The target was a YfiR family protein from Povalibacter sp.

Target sequence: MPAAHVQARRRPRVRRIVLAMAGTAAAWAMSCAFAAAPEYQLKAVFLFQFSQFVEWPSTAFAQDDAPFTVCVLGEDPFKQYLDDAVRGEKVDGRPFAVKRLQRVEQVADCHILFIAQASPQRLDPILDALRGRSILTVADSAAFAERGGVIEFVTARNRLRLRINPRAARAADLTISSKLLSLASLVPAGPEPAP

Starting minibinder sequence: DDDDLTEEGARRFAEAAFEAIRESDVEGAAEAIRRGPRNPRVRRALIEEFEARLRNPDYPELDPLGARIATRLVRRFRALL

Backbone model:
Amino acid sequence: MPAAHVQARRRPRVRRIVLAMAGTAAAWAMSCAFAAAPEYQLKAVFLFQFSQFVEWPSTAFAQDDAPFTVCVLGEDPFKQYLDDAVRGEKVDGRPFAVKRLQRVEQVADCHILFIAQASPQRLDPILDALRGRSILTVADSAAFAERGGVIEFVTARNRLRLRINPRAARAADLTISSKLLSLASLVPAGPEPAP
Amino acid sequence: DDDDLTEEGARRFAEAAFEAIRESDVEGAAEAIRRGPRNPRVRRALIEEFEARLRNPDYPELDPLGARIATRLVRRFRALL
């Protein structure tokens, strides 16, 4: 007579409810975390497109099949949109790679570097550390281009504009297409009469 | 929000999206980038509208950067068909 069946509660309903609530909360948090601000959705596409308007010297690539690497230094504002912008794309036969960096010493194979949250005190040491490297530096912090950055994003009245420092580009051995330069405000601005 | 656009609504969205690319309008361009991969009706409308505009070499409506952005978006949307 098998009269001793263990009837144990195998899965408490409280844990199932908690897991469902936690799963719902995680889904909301992931959605918020994946929802980059509209300007960074567009800026990610711009970062990709800069590879089409800027030429790097061959010495910027470790080998003929090295990827074209887009890096973000600091807290990543692009989320998945940067990865989406470059997925399946190539430039000059090179696949894209995306890297997220915490320290400027990690930039050895970067071709485009977006510098997030670049306060003036943080920015100058970063730009000094990048001297002699052929890296297109990009940020959206104020005065980035004046301080020696190459391309500054400016958002005003829901419109994205570019400021470009051609001297900084030349110092990095980068050639920027005249097509891109014509769409940007150049820094420092050439001499012009005041209104 | 993405799921229930009519065909006419998707066409109007595509027209507005092209204009947003032309003007570097942040919110409008971001909506095209977000919705194109997710909504087949919007994706087809974006492809049709952008290709019609880009096909006109005698009457270019976009600067060179805008034209490359629009061309790339079409290519990526077609890869999802």

All structures and outcomes described here were predicted computationally, and none was tested in the laboratory.

The first variant carried the replacement R68S and was superior to the starting design by the score. In the binder's fourth helix, Arg68 had rested against Gln52 and Phe53 of the target. Serine kept the contact with Phe53, gave up Gln52 and formed a hydrogen bond to the target's Gln49, suggesting that a compact polar side chain suited this site better than a long, charged one. The variant became the working design.

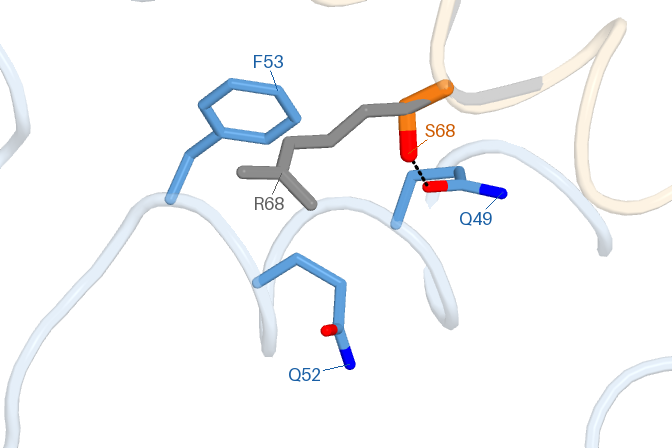
R68S beside target residues Gln49, Gln52 and Phe53, with the old side chain in gray, the new one in orange and the target's residues in blue. Here and below, any dashes link polar atoms that lie close in one sampled model; the text counts only contacts that most of the models share.

E27S, in the binder's second helix, left the score essentially unchanged. Glu27 had touched the target's Pro38 and Asn158 and bonded to the latter through its backbone. Serine preserved that bond and exchanged the packing for a further hydrogen bond to Asn158, apparently an even trade. The working design retained Glu27.

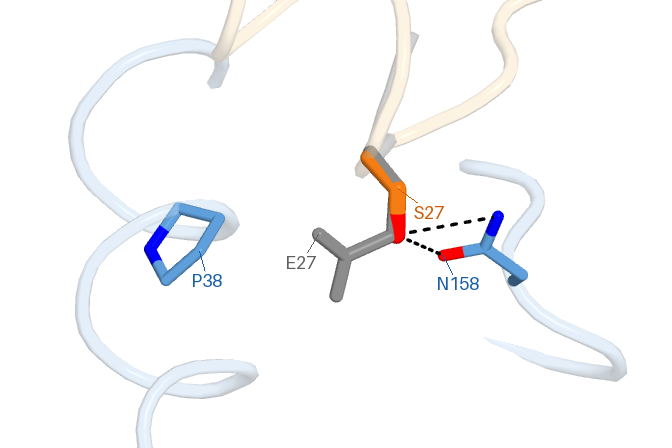
E27S with Pro38 and Asn158 of the target.

With S24D, the design was far inferior by the score. Ser24, in the loop before the binder's second helix, had lain against the target's Leu160, and their backbones shared a hydrogen bond. The variant could not be placed reliably on the target and was discarded. One possible reason is the cost of drawing a negative charge out of water and toward a hydrophobic side chain.

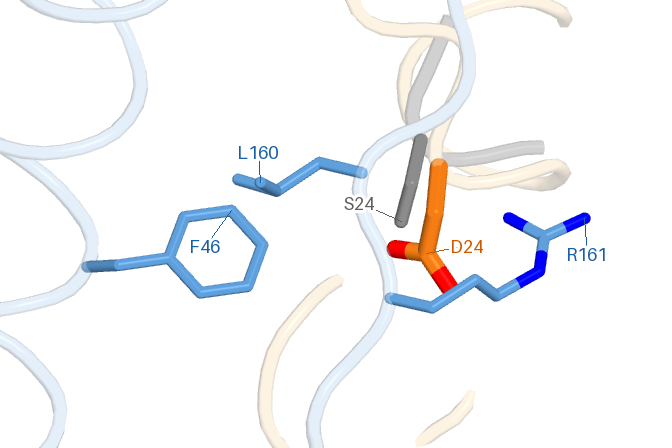
S24D overlaid on the earlier pose, near target residues Phe46, Leu160 and Arg161.

The replacement R34H, in the second helix, proved markedly inferior by the score. The binder's Arg34 had only grazed the target's Gln41, yet with histidine no dependable binding arrangement was predicted. So slight a contact did not explain so large a loss. Arg34 was kept.

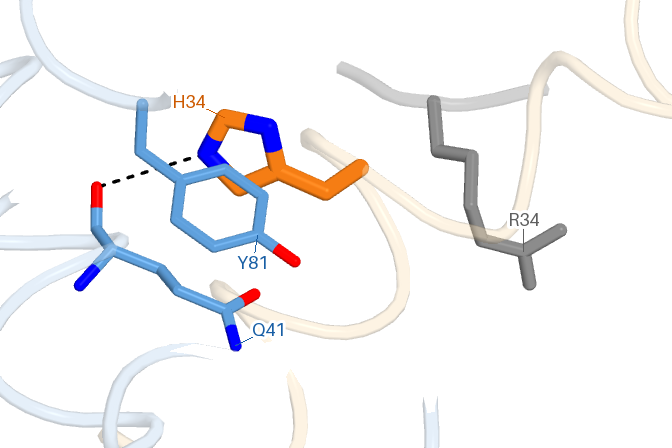
R34H with the target's Gln41 and Tyr81.

D25E lengthened an acidic side chain in the binder's loop and was far superior by the score. Asp25 had formed a hydrogen bond to the target's Asn158, whereas Glu25 merely brushed Asn158 and Arg159. Elsewhere, the binder's Arg76 gained a hydrogen bond to the backbone of target Arg87 and a salt bridge with target Glu89, while the binder's Val26 lost contact with target Leu160. The local contacts did not account for the gain, although a small shift of the whole binder may have contributed. D25E was carried forward.

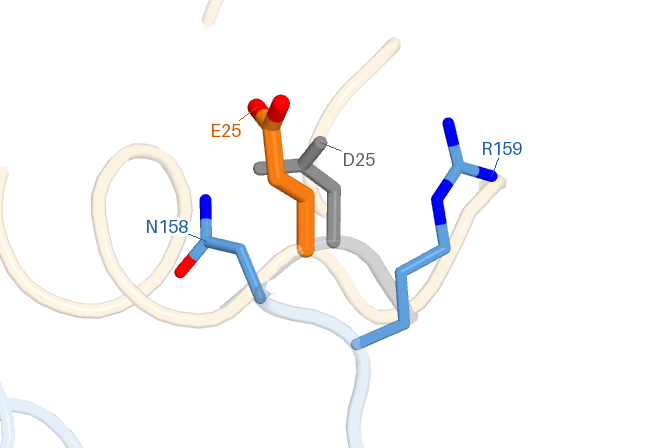
D25E next to target residues Asn158 and Arg159.

By the score, the V26P variant was greatly inferior to this working design. Val26, at the start of the binder's second helix, had nestled among the target's Pro38, Glu39, Asn158 and Arg159, with a hydrogen bond joining its backbone to that of Asn158. Proline lacks an amide hydrogen and restricts the backbone, so it may have disrupted this pairing. No trustworthy pose emerged, and valine stayed.

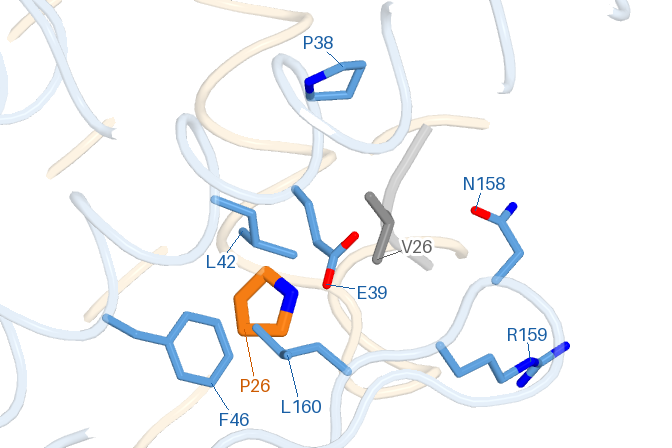
V26P superimposed on the earlier pose, among target residues including Pro38, Glu39, Asn158 and Arg159.

I33M produced a variant on a par with the working design by the score. Ile33, in the binder's second helix, had contacted the target's Leu42 and Val45, while methionine reached Gln41 and Val45. The binder's Arg76 also gained a bond to the backbone of target Ala85 and took over packing against target Glu89 from the binder's Arg72. The site seemed to accept either hydrophobic shape, and the replacement was not adopted.

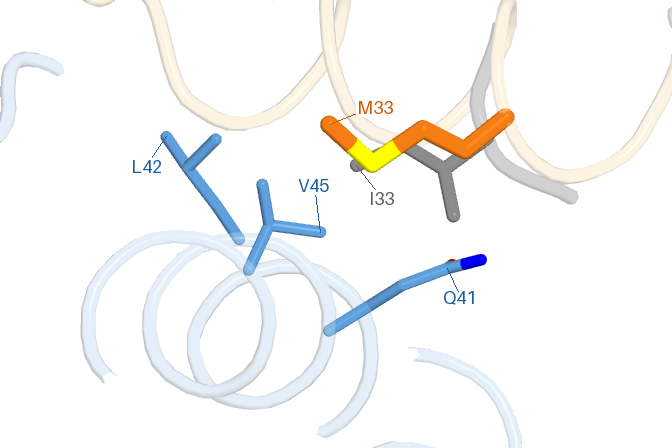
I33M against the target's Gln41, Leu42 and Val45.

S24N and P64A, introduced together, made no appreciable difference to the score. In the binder's loop, Asn24 maintained serine's packing and backbone pairing with target Leu160 and added a hydrogen bond to that residue's backbone. In the fourth helix, Ala64 touched the target's Lys179, as proline had, and also Phe53. The binder's Glu23, however, lost a backbone hydrogen bond to target Arg161. Gains and losses may have cancelled, and neither replacement was kept. That asparagine was tolerated here pointed to charge as the earlier difficulty with aspartate.

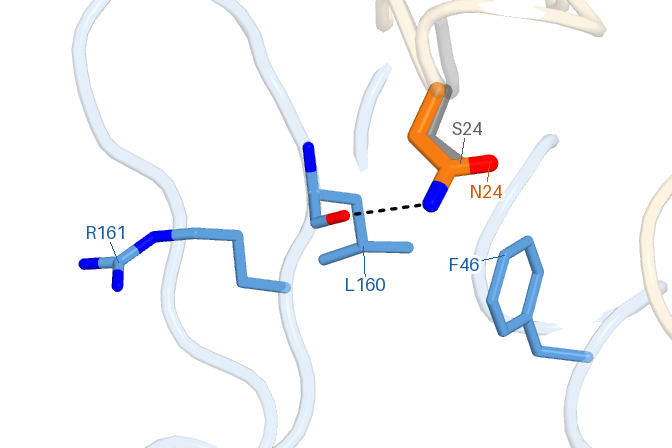
S24N with target residues Phe46, Leu160 and Arg161.

A variant combining A29S and I33R was far inferior by the score. In the binder's second helix, Ala29 and Ile33 had both met the target's Leu42, and Ile33 also covered Val45. A hydroxyl group and a positive charge would probably match this nonpolar patch poorly, but the variant had no reliable placement and the two effects could not be separated. Both replacements were dropped.

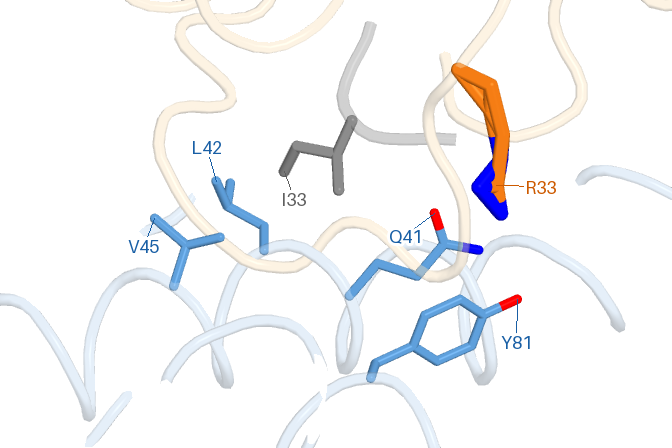
I33R laid onto the earlier pose, facing the target's Gln41, Leu42, Val45 and Tyr81.

Pairing E27W with R76E gave a design that was substantially inferior by the score. The binder's Glu27 had touched and bonded to target Asn158. Its Arg76, in the fourth helix, had bonded to the backbones of target Asp84 and Arg87 and formed a salt bridge with Glu89. Reversing the charge beside these acidic residues, adding a bulky indole at position 27, or both could explain why no credible pose was found. The working design stood unchanged.

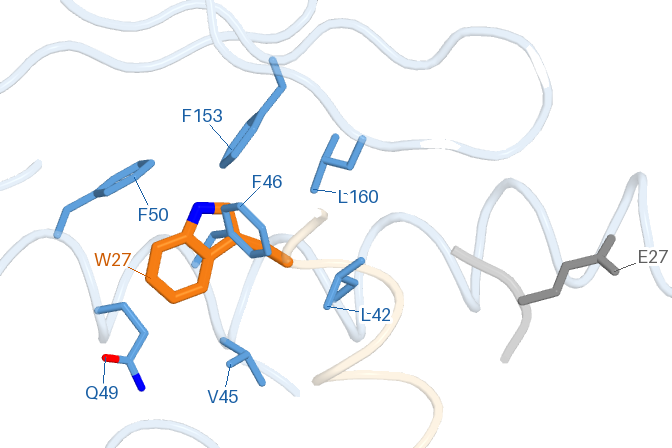
E27W overlaid on the earlier pose, with target residues including Leu42, Val45, Phe46 and Leu160.

The next variant, bearing V26I and R72S, was superior by the score. The binder's Ile26 retained valine's contacts and backbone bond and extended to the target's Thr155 and Leu160. In the fourth helix, Arg72 had lain against target Phe48, Ala85 and Glu89, bonding to the backbone of Ala85 and forming a salt bridge with Glu89. Serine exchanged all of this for a hydrogen bond to target Gln49, which the backbone of the binder's Ser68 now engaged as well. Meanwhile, the binder's Glu23 lost its bond to target Arg161, and its Arg76 lost those to Asp84 and Arg87. Fuller packing at position 26 or the new bonds around Gln49 may have outweighed the losses, though neither replacement was tested alone. Both entered the working design.

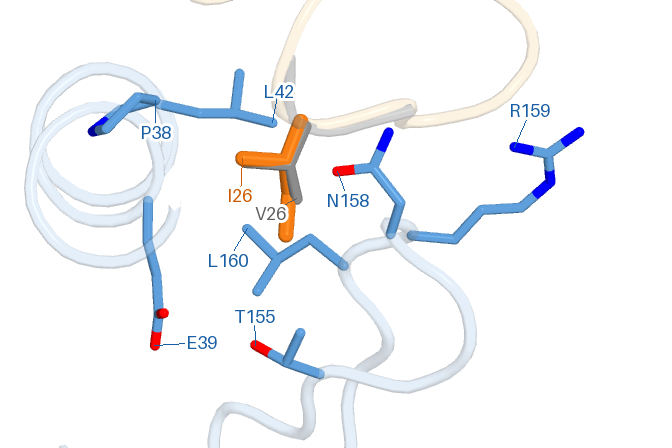
V26I among target residues including Pro38, Glu39, Thr155, Asn158 and Leu160.

S24I together with R76T was inferior by the score. The binder's Ile24 preserved serine's interactions with target Leu160 and additionally reached Phe46. Its Arg76 by then only skimmed the target's Val45, Asp84 and Ala85, and threonine made no lasting contact at all. Added hydrophobic contact therefore did not ensure improvement, although the contacts left unclear which replacement was responsible. Neither was retained.

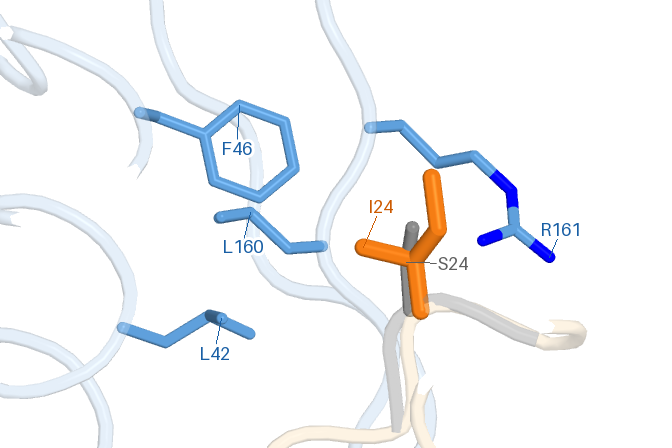
S24I beside the target's Leu42, Phe46, Leu160 and Arg161.

When I26W was combined with S72V, the result was far inferior by the score. The binder's Ile26 had fitted between the target segments around Pro38 and Asn158, a space perhaps too small for tryptophan. Valine at binder position 72 also lacked the hydroxyl group with which serine had bonded to target Gln49. Either change might have left the pose as uncertain as it was, and the pair was set aside.

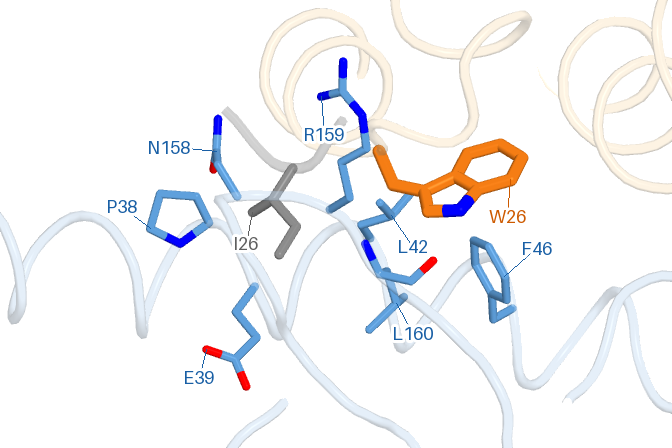
I26W superimposed on the earlier pose, with target residues including Pro38, Glu39, Asn158 and Leu160.

The E25I and A30L variant was greatly inferior by the score. In the working design, Glu25 had formed a hydrogen bond to target Asn158, and Ala30, in the second helix, had sat against target Pro38 and Gln41. The variant adopted a different pose in which neither new residue held a consistent contact. Leucine may have been too large for the alanine site, or the loss of a polar loop residue may have mattered. Glu25 and Ala30 remained.

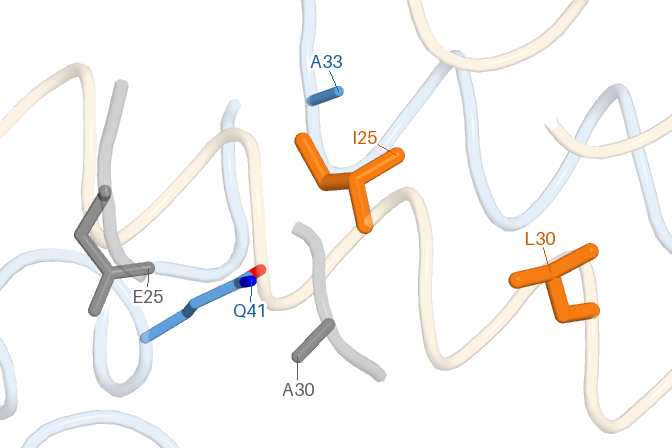
E25I and A30L with the target's Ala33 and Gln41, the old binder laid onto the new pose.

S68N was level with the working design by the score. Like serine, the binder's Asn68 touched target Phe53 and bonded through its backbone to Gln49. The side-chain bond to Gln49 disappeared, while the binder's Arg34 gained one to target Gln41. This was consistent with a modest polar side chain mattering more at position 68 than any particular bond it made. Serine was retained.

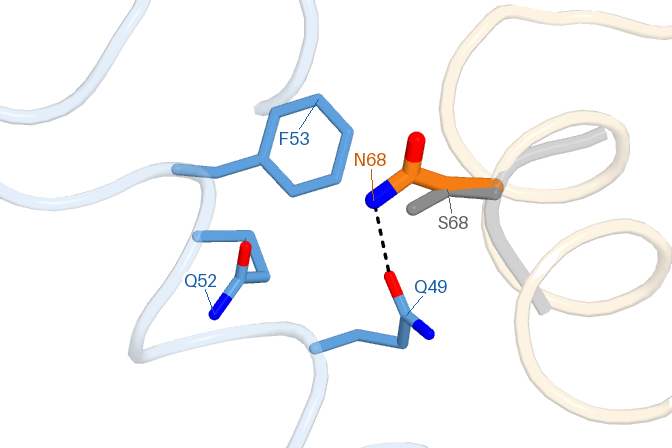
S68N with target residues Gln49, Gln52 and Phe53.

The replacement I69S rendered the design far inferior by the score. Ile69, in the binder's fourth helix, had packed against the target's Val45, Phe46 and Gln49. Small, polar serine presumably could not cover this largely hydrophobic surface, and no convincing complex was predicted. The replacement was rejected.

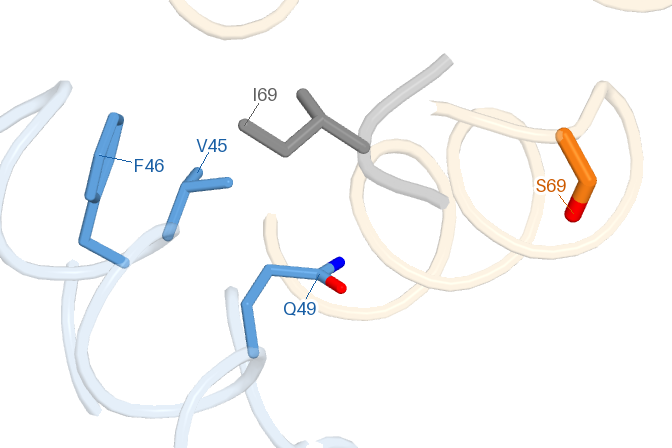
I69S laid onto the earlier pose, opposite the target's Val45, Phe46 and Gln49.

The best design overall thus carried D25E, V26I, R68S and R72S. It was far superior to the starting design by the score, and its interface was predicted with confidence.

Final sequence: DDDDLTEEGARRFAEAAFEAIRESEIEGAAEAIRRGPRNPRVRRALIEEFEARLRNPDYPELDPLGASIATSLVRRFRALL

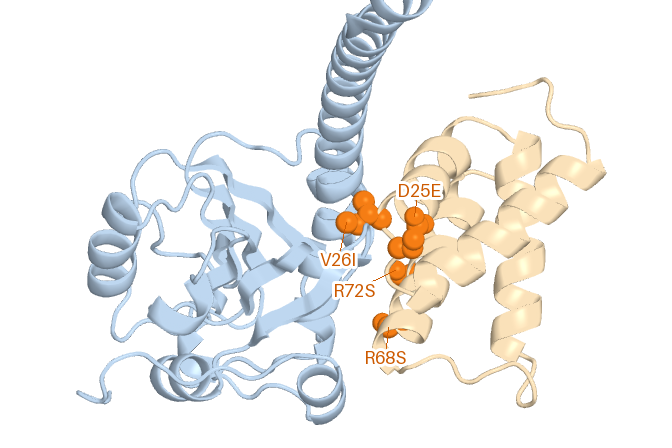
The final complex, with the target in pale blue, the binder in pale orange and the side chains that differ from the start as orange spheres.

Taken together, the predictions favored a binder that covered the target's Leu42, Val45, Phe46 and Phe53 with nonpolar side chains, supplied here by Ala29, Ile33, Ile69 and the untested Leu65. Methionine served about equally at position 33. A second anchor paired the backbones of binder positions 24 and 26 with the target's Leu160 and Asn158. Around it, the preferred binder residues were a small, neutral polar one at 24, glutamate at 25, a branched aliphatic one at 26 and alanine at 30. Short polar side chains at binder positions 68 and 72 suited the target's Gln49, with Ser72 favored in combination with Ile26, while the binder's Arg75 kept a salt bridge to target Glu89.

The predictions argued against aspartate at binder position 24, proline at 26, histidine at 34 and serine at 69. Less certainly, because the evidence came from paired replacements, they also disfavored polar or charged residues at 29 and 33, bulky ones at 26, 27 and 30, nonpolar ones at 24, 25 and 72, and the loss of arginine at 76.